# Fitting a nanobody to a response regulator receiver protein

How can a binder cover exposed aromatic rings when charged side chains lie right beside them? Burying rings is favorable, but burying a charge without a partner is costly. This site, on a response regulator receiver protein from Alphaproteobacteria, poses that problem: a helix carrying tryptophan, phenylalanine and several acids, flanked by loops and a second helix.

Target: MTAKRSMKASAVLVVEDDDLVRLCAVEMLEDAGFTIVEARHADEAWFILHERSDIGALFTDVDMPGTMCGVTLAGRVHDAWPDIRLVVTSGRQRFADGEIPDHGRFVPKPYSLDQVVDAIQHAV

Starting nanobody: EVQLVESGGGLVQAGGSLRLSCAASGFTVSDGIMTWYRQAPGKEREWVAAIFTDGSTQYADSVKGRFTISRDNSKNTVYLQMNSLKPEDTAVYYCNVFLFDDEGDVDQYWGQGTQVTVSS

Here is the predicted structure of the unmutated complex.
Amino acid sequence: MTAKRSMKASAVLVVEDDDLVRLCAVEMLEDAGFTIVEARHADEAWFILHERSDIGALFTDVDMPGTMCGVTLAGRVHDAWPDIRLVVTSGRQRFADGEIPDHGRFVPKPYSLDQVVDAIQHAV
Amino acid sequence: EVQLVESGGGLVQAGGSLRLSCAASGFTVSDGIMTWYRQAPGKEREWVAAIFTDGSTQYADSVKGRFTISRDNSKNTVYLQMNSLKPEDTAVYYCNVFLFDDEGDVDQYWGQGTQVTVSS
């Protein structure tokens, strides 16, 4: 088991291409006391992770268009930064938690604050 | 072969402006993350600006509001417009690209750098 970063001192990277969905997720999590960093797509998210050391969790939509989907991003993050907690969300697909690398968690859309907070806390 | 060639550096007075260019070959600039980094003597290399595949941009806090990254796909070139320059901006500026392959691996390529010197 790779040791995970403390979420009290770490930011959550939220990756979502839909502006309204992303805004809602950010506001909800900030209201719950998380420090949030946003990305609209996977290459932006990867760049942020490459340049920052204070990200403790990745919360990513897997249904993103482009050259890298959220599943590929989660796999890349697992390989490069195994101490980051992985939480994936989808409105189109469902995942078992065992299908996500590094004991990551799945949260179906639509989701509540409690579902996301629980997923972040238990993504070990 | 991926190549990045920077130009436009030089000596400028504080408060002045410069425009850096990065001409790319061997790939299309809209297919990767194009980034400007800088390195001052005795300091670690730091990123200053990035433009992503969808055209969105991000900036380091130290340059926000003064620097603008842009891309001209017809010339396969990325620019860094630097305004309100300060002596603290003195550095070698490097163009960089992150390219993702079909397997999800990331390759990184650097230009040779162009010197920017801001005198007081």

Every structure and outcome here is a computational prediction, and none comes from an assay. Numbering runs sequentially along each chain, without an antibody scheme. Replacements are always in the nanobody, and each trial modifies the incumbent, the best design so far.

## The aromatic patch

Problem 1. F52 in CDR2 packs against target H41, D43, E44 and F47. In CDR3, F98 touches target W46, F47 and H50, and the G104 backbone hydrogen-bonds to target R76. Are F52I, F98Y and G104P predicted to give the target a stronger partner?

Solution. No, a far weaker one is predicted, with no reliable pose. Isoleucine lacks a flat ring, tyrosine adds a hydroxyl and proline constrains the backbone; any could be responsible.

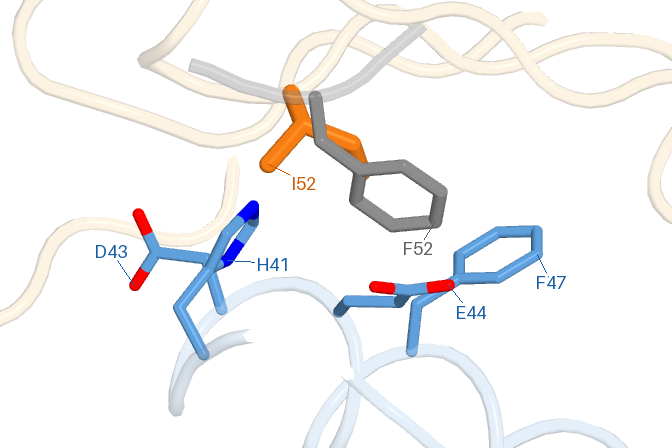
F52I beside target H41, D43, E44 and F47, with the old side chain gray, the new one orange and target residues blue. In every panel, a dashed line is a polar contact in that particular model; a bond that most other predictions lack is treated as absent in the text.

Problem 2. F52 lies against the target helix, and V106 in CDR3 touches target W46. Are F52Q and V106D expected to make the binder stick better?

Solution. No, predicted binding is much worse, and the complex cannot be modelled confidently. Both replacements put polar groups against aromatic rings, probably giving up hydrophobic contact.

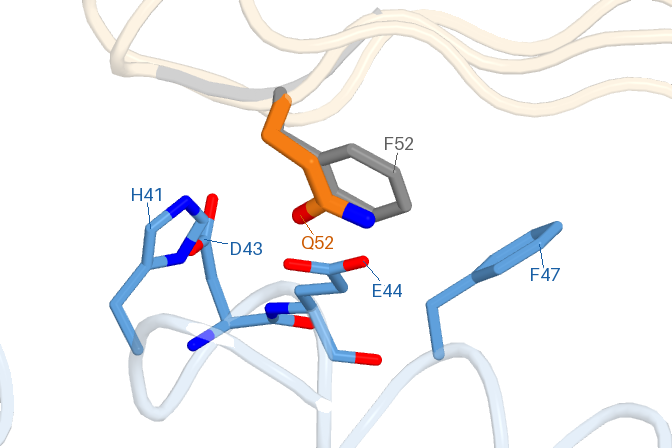
F52Q overlaid on the incumbent's pose, near target H41, D43, E44 and F47.

Problem 3. I33 in CDR1 touches target D43 and F47, and F52 and F98 also meet F47. With I33L, F52H and F98Y, does predicted binding hold, rise or fall?

Solution. It is likely to fall sharply, and no dependable pose emerges. These conservative-looking replacements all border one target ring, where small changes in shape or polarity may add up.

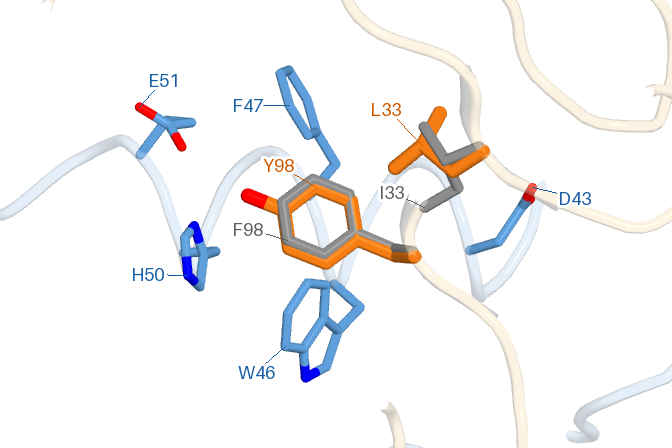
F98Y and I33L overlaid on the incumbent's pose, near target D43, W46, F47, H50 and E51.

Problem 4. T53 in CDR2 hydrogen-bonds to target D43 through backbone and side chain. F98 and F100 both contact target W46, and F100 also reaches target M68. Which is predicted to bind more strongly, the incumbent or the variant with T53N, F98T and F100M?

Solution. The incumbent, by a wide predicted margin; the variant's placement is uncertain. Removing both rings from target W46 is a plausible cause, though T53N may contribute.

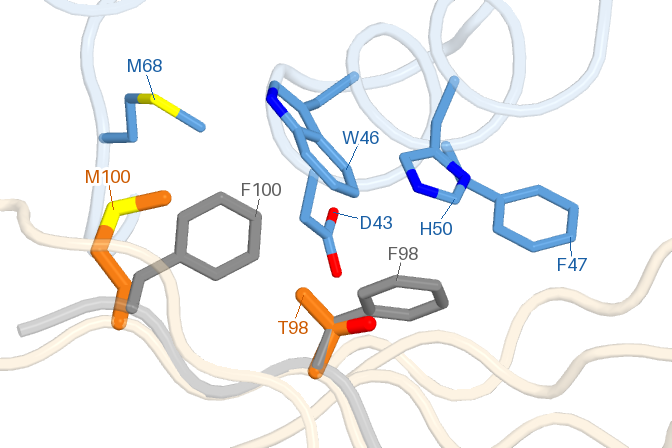
F100M and F98T overlaid on the incumbent's pose, near target D43, W46, F47, H50 and M68.

## The CDR2 and CDR3 rims

Problem 5. D54 in CDR2 packs on target H41 and hydrogen-bonds to it, while L99 in CDR3 makes no lasting contact. Are D54E and L99V expected to make a stronger partner?

Solution. Yes, a stronger one is predicted, and both replacements enter the incumbent. E54 still touches target H41 but loses the hydrogen bond and approaches the like charges of target D43 and E44. V99 stays off the target, and I33 gains contact with target W46. These mixed changes do not clearly explain the gain.

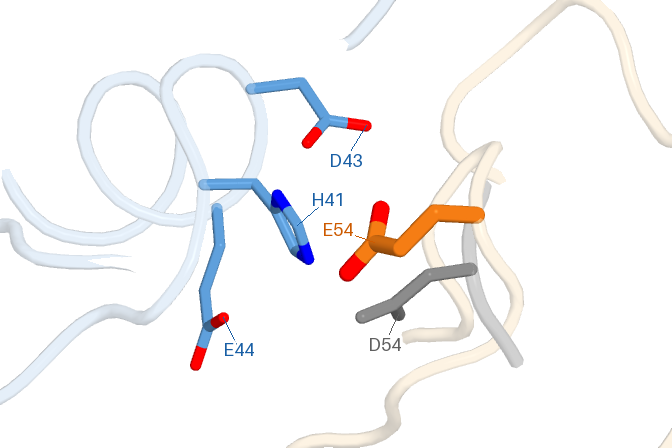
D54E beside target H41, D43 and E44.

Problem 6. S56 in CDR2 grazes target E44, V106 touches target W46, and Q108 in CDR3 has no steady partner. Do S56Y, V106I and Q108E improve the modelled grip?

Solution. Yes, predicted binding improves, and all three are carried forward. Y56 packs on target E44 and hydrogen-bonds to D43 and E44. I106 spans target W46, M68 and R76, while E108 only brushes target H50. T53 and F100 reach target T67, although F98 leaves target F47 and I33 leaves target W46. The larger side chains probably fill spare room, but the credit cannot be divided.

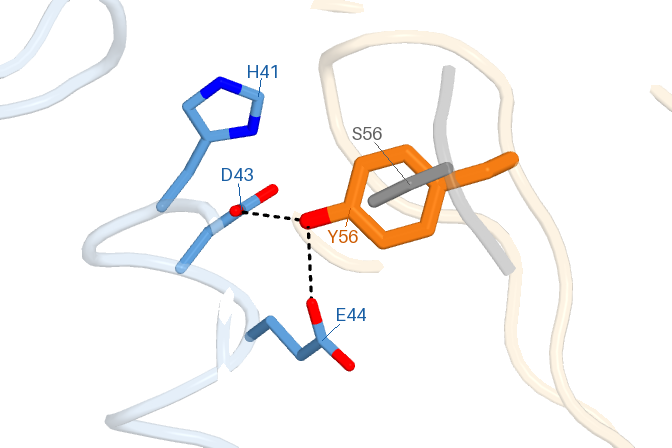
S56Y beside target H41, D43 and E44.

## Around target D43 and F47

Problem 7. F52 covers target D43, E44 and F47, Y56 bonds to both acids, and F98 touches target W46 and H50. Is a variant with F52L, Y56H and F98W expected to keep, gain or lose binding?

Solution. It is likely to lose a great deal, and it has no convincing pose. Leucine cannot reproduce a ring's face, histidine has less reach than tyrosine, and tryptophan may be too bulky.

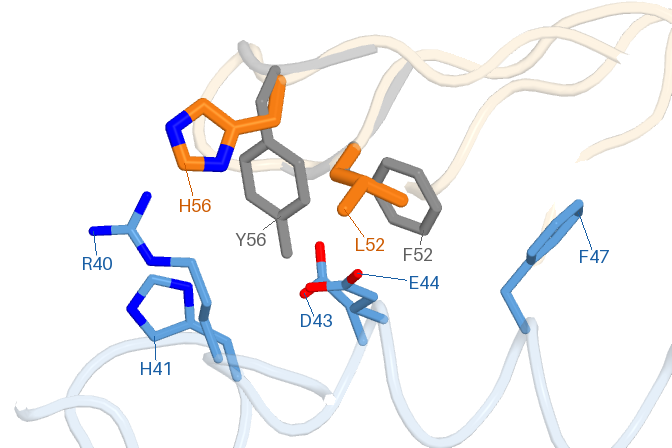
F52L and Y56H overlaid on the incumbent's pose, near target R40, H41, D43, E44 and F47.

Problem 8. T35 in CDR1 and F52 both rest on target F47. How does a variant with T35L and F52I rank against the incumbent?

Solution. The incumbent is predicted to be far stronger, and the variant docks without confidence. Leucine may crowd target F47 while isoleucine covers it poorly. Every F52 replacement has accompanied a steep predicted loss, though none was made alone.

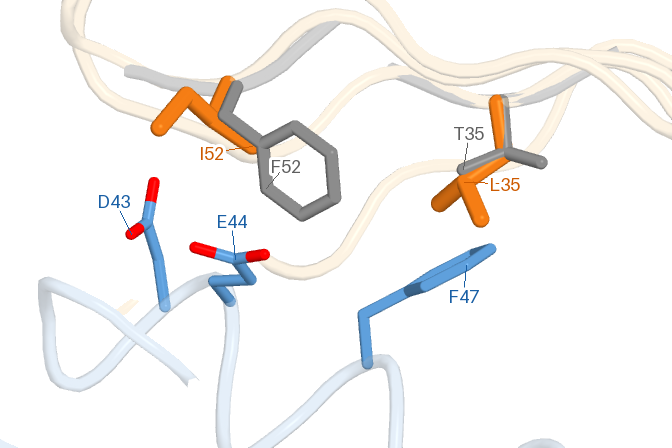
F52I and T35L overlaid on the incumbent's pose, near target D43, E44 and F47.

Problem 9. T53 bonds to target D43 and touches target T67, and I106 contacts target W46, M68 and R76. Are T53S and I106V predicted to offer a stronger partner?

Solution. No, a far weaker one is predicted. S53 keeps both hydrogen bonds but leaves target T67, and V106 retains only target W46. Each replacement removes just one carbon, suggesting that this peripheral packing matters even when hydrogen bonds survive.

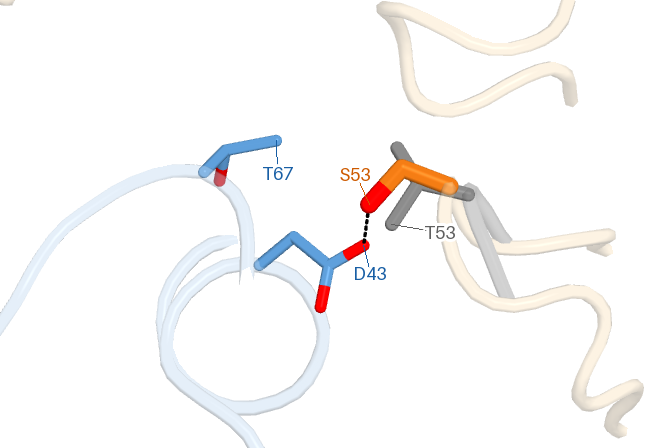
T53S beside target D43 and T67.

Problem 10. I33 touches target D43 and F47, while F100 now lies against target D43, T67 and M68. Are I33L and F100D expected to make the binder stick better?

Solution. No, predicted binding is much worse, with no trustworthy pose. Aspartate would remove a ring and put negative charge near target D43. Leucine's different branching may also matter.

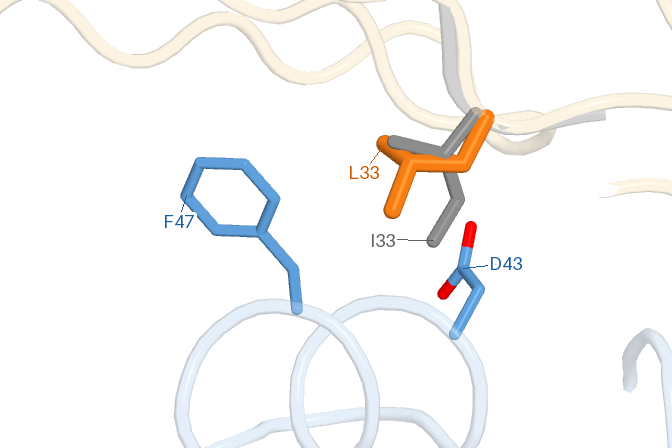
I33L overlaid on the incumbent's pose, near target D43 and F47.

Problem 11. Y56 bonds to target D43 and E44, and F100 packs on target D43, T67 and M68. Is Y56D with F100L predicted to keep, gain or lose binding?

Solution. A heavy loss is likely, and the binder's position is unresolved. Aspartate would replace a hydrogen-bond donor with a charge that both acids repel, and leucine offers less surface than phenylalanine.

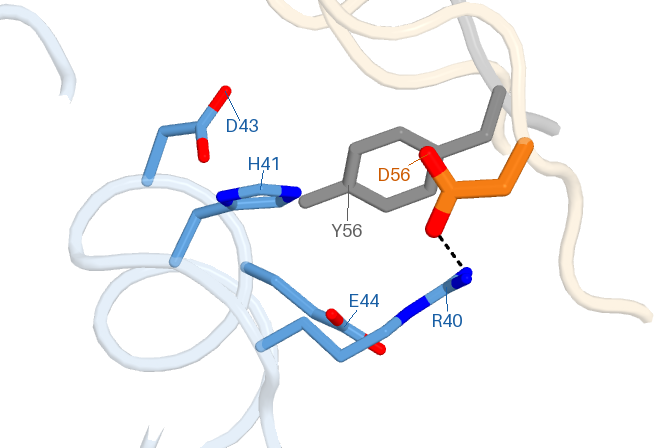
Y56D beside target R40, H41, D43 and E44.

## The helix face and its charged neighbors

Problem 12. I33 rests on target D43 and F47, and Q58 in CDR2 hydrogen-bonds to target E44. Which is predicted to bind more strongly, the incumbent or the variant with I33Q and Q58K?

Solution. The variant is computed to be stronger and becomes the incumbent. Q33 keeps both contacts, and K58 packs on target E44 and forms a salt bridge with it, although E54 again nears target D43. The charge pair is a plausible reason, and glutamine may also suit a spot between an acid and a ring.

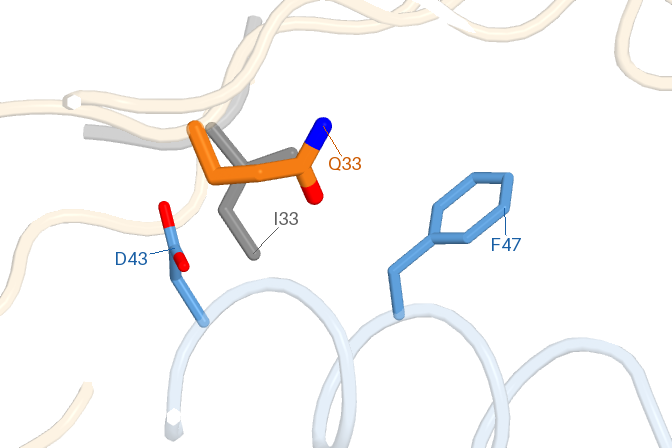
I33Q beside target D43 and F47.

Problem 13. T53 bonds twice to target D43 and touches target T67, while F98 meets target W46 and H50. Are T53I and F98L expected to yield a stronger partner?

Solution. No, a weaker one is predicted. I53 packs on target D43 and T67 but keeps only the backbone hydrogen bond, and L98 hardly reaches target W46. Q33 and T35 leave target F47, and framework Y37 loses its hydrogen bond to target E51. The loosening seems to spread beyond the replaced positions.

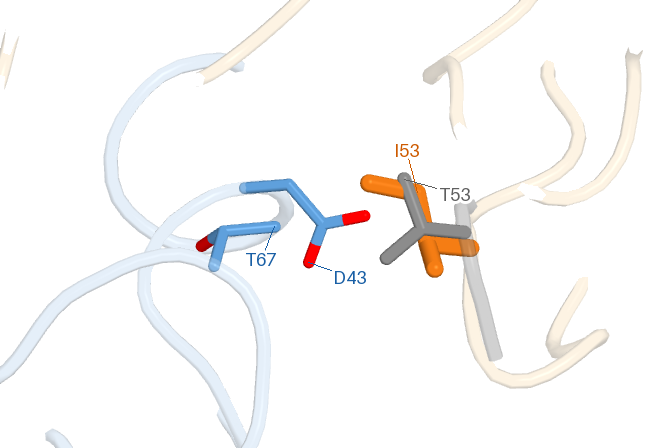
T53I beside target D43 and T67.

Problem 14. F98 packs on target W46 and H50, and D105 in CDR3 forms a salt bridge with target R76. Do F98L and D105K improve computed binding?

Solution. No, predicted binding is far worse. L98 again only skims target W46, and K105 trades the bridge for a glancing contact with a like charge. Framework W47 gains a hydrogen bond to target E51, and K58 reaches target F47 and I48, but Q33 leaves target D43. The same T35 and Y37 contacts vanish as in trial 13, which points to F98L; the charge reversal probably deepens the loss.

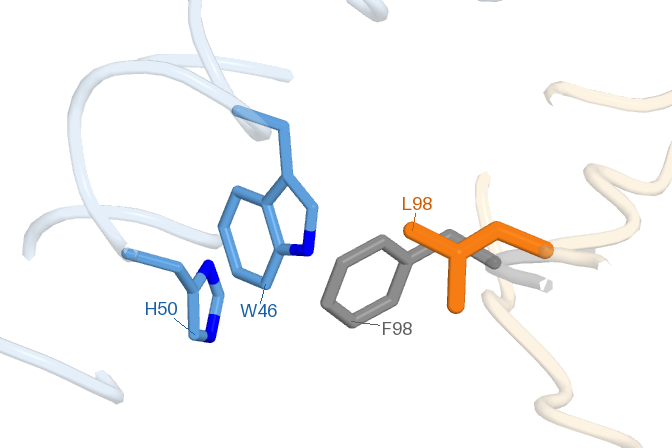
F98L beside target W46 and H50.

Problem 15. A50 in CDR2 sits against target F47, and K58 pairs with target E44. Is the variant with A50I and K58T expected to keep, gain or lose binding?

Solution. It is likely to lose much of it. The modelled binder shifts to another pose, with I50 on target V71 and T58 grazing target V71, F95 and E99. Isoleucine may not fit beside target F47, and threonine cannot supply the salt bridge.

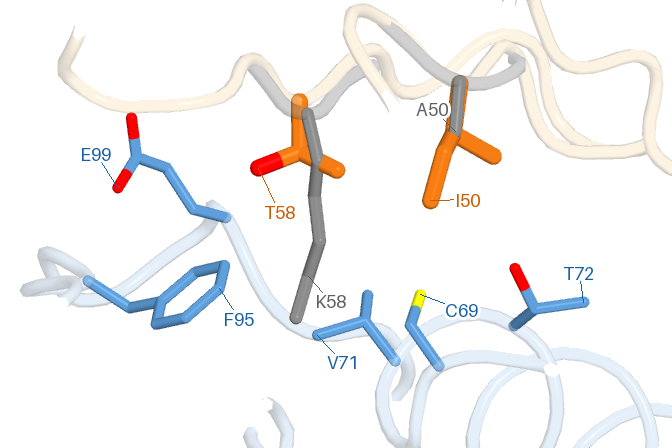
K58T and A50I near target C69, V71, T72, F95 and E99, with the incumbent overlaid on the variant's pose.

## The whole interface

The best design comes from trial 12 and carries I33Q, D54E, S56Y, Q58K, L99V, V106I and Q108E. Its predicted binding is far better than that of the start, with moderate confidence in the interface. In this model E54 hydrogen-bonds to target H41, and Y56 packs on target R40 and E44 without its earlier hydrogen bonds.

Final nanobody: EVQLVESGGGLVQAGGSLRLSCAASGFTVSDGQMTWYRQAPGKEREWVAAIFTEGYTKYADSVKGRFTISRDNSKNTVYLQMNSLKPEDTAVYYCNVFVFDDEGDIDEYWGQGTQVTVSS

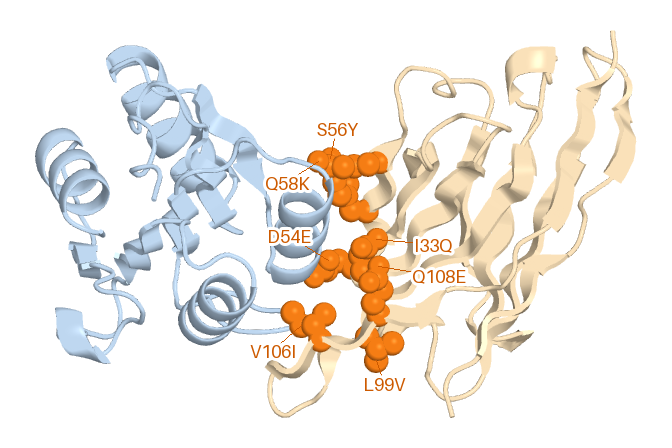
The final complex, with the target pale blue, the binder pale orange and side chains that differ from the start as orange spheres.

## What this target wants

The predictions favor phenylalanines at binder positions 52, 98 and 100, covering target F47, W46, H50 and M68. Beside target F47 they favor compact T35 and A50, with framework W47 and Y37 reaching target E51. Isoleucine at 106 extends the packing to target M68 and R76.

Around that core, they favor partners for the target's charges: T53 bonding to D43, Q33 beside it, Y56 and K58 against E44, and D105 paired with R76.

They disfavor replacing the phenylalanines, enlarging 35 or 50, trimming 53 and 106, placing acids at 56 or 100, and placing lysine at 105. Like charge is not always prohibitive, since E54 is tolerated near target D43. Because every trial combines replacements, each single-position preference remains an inference.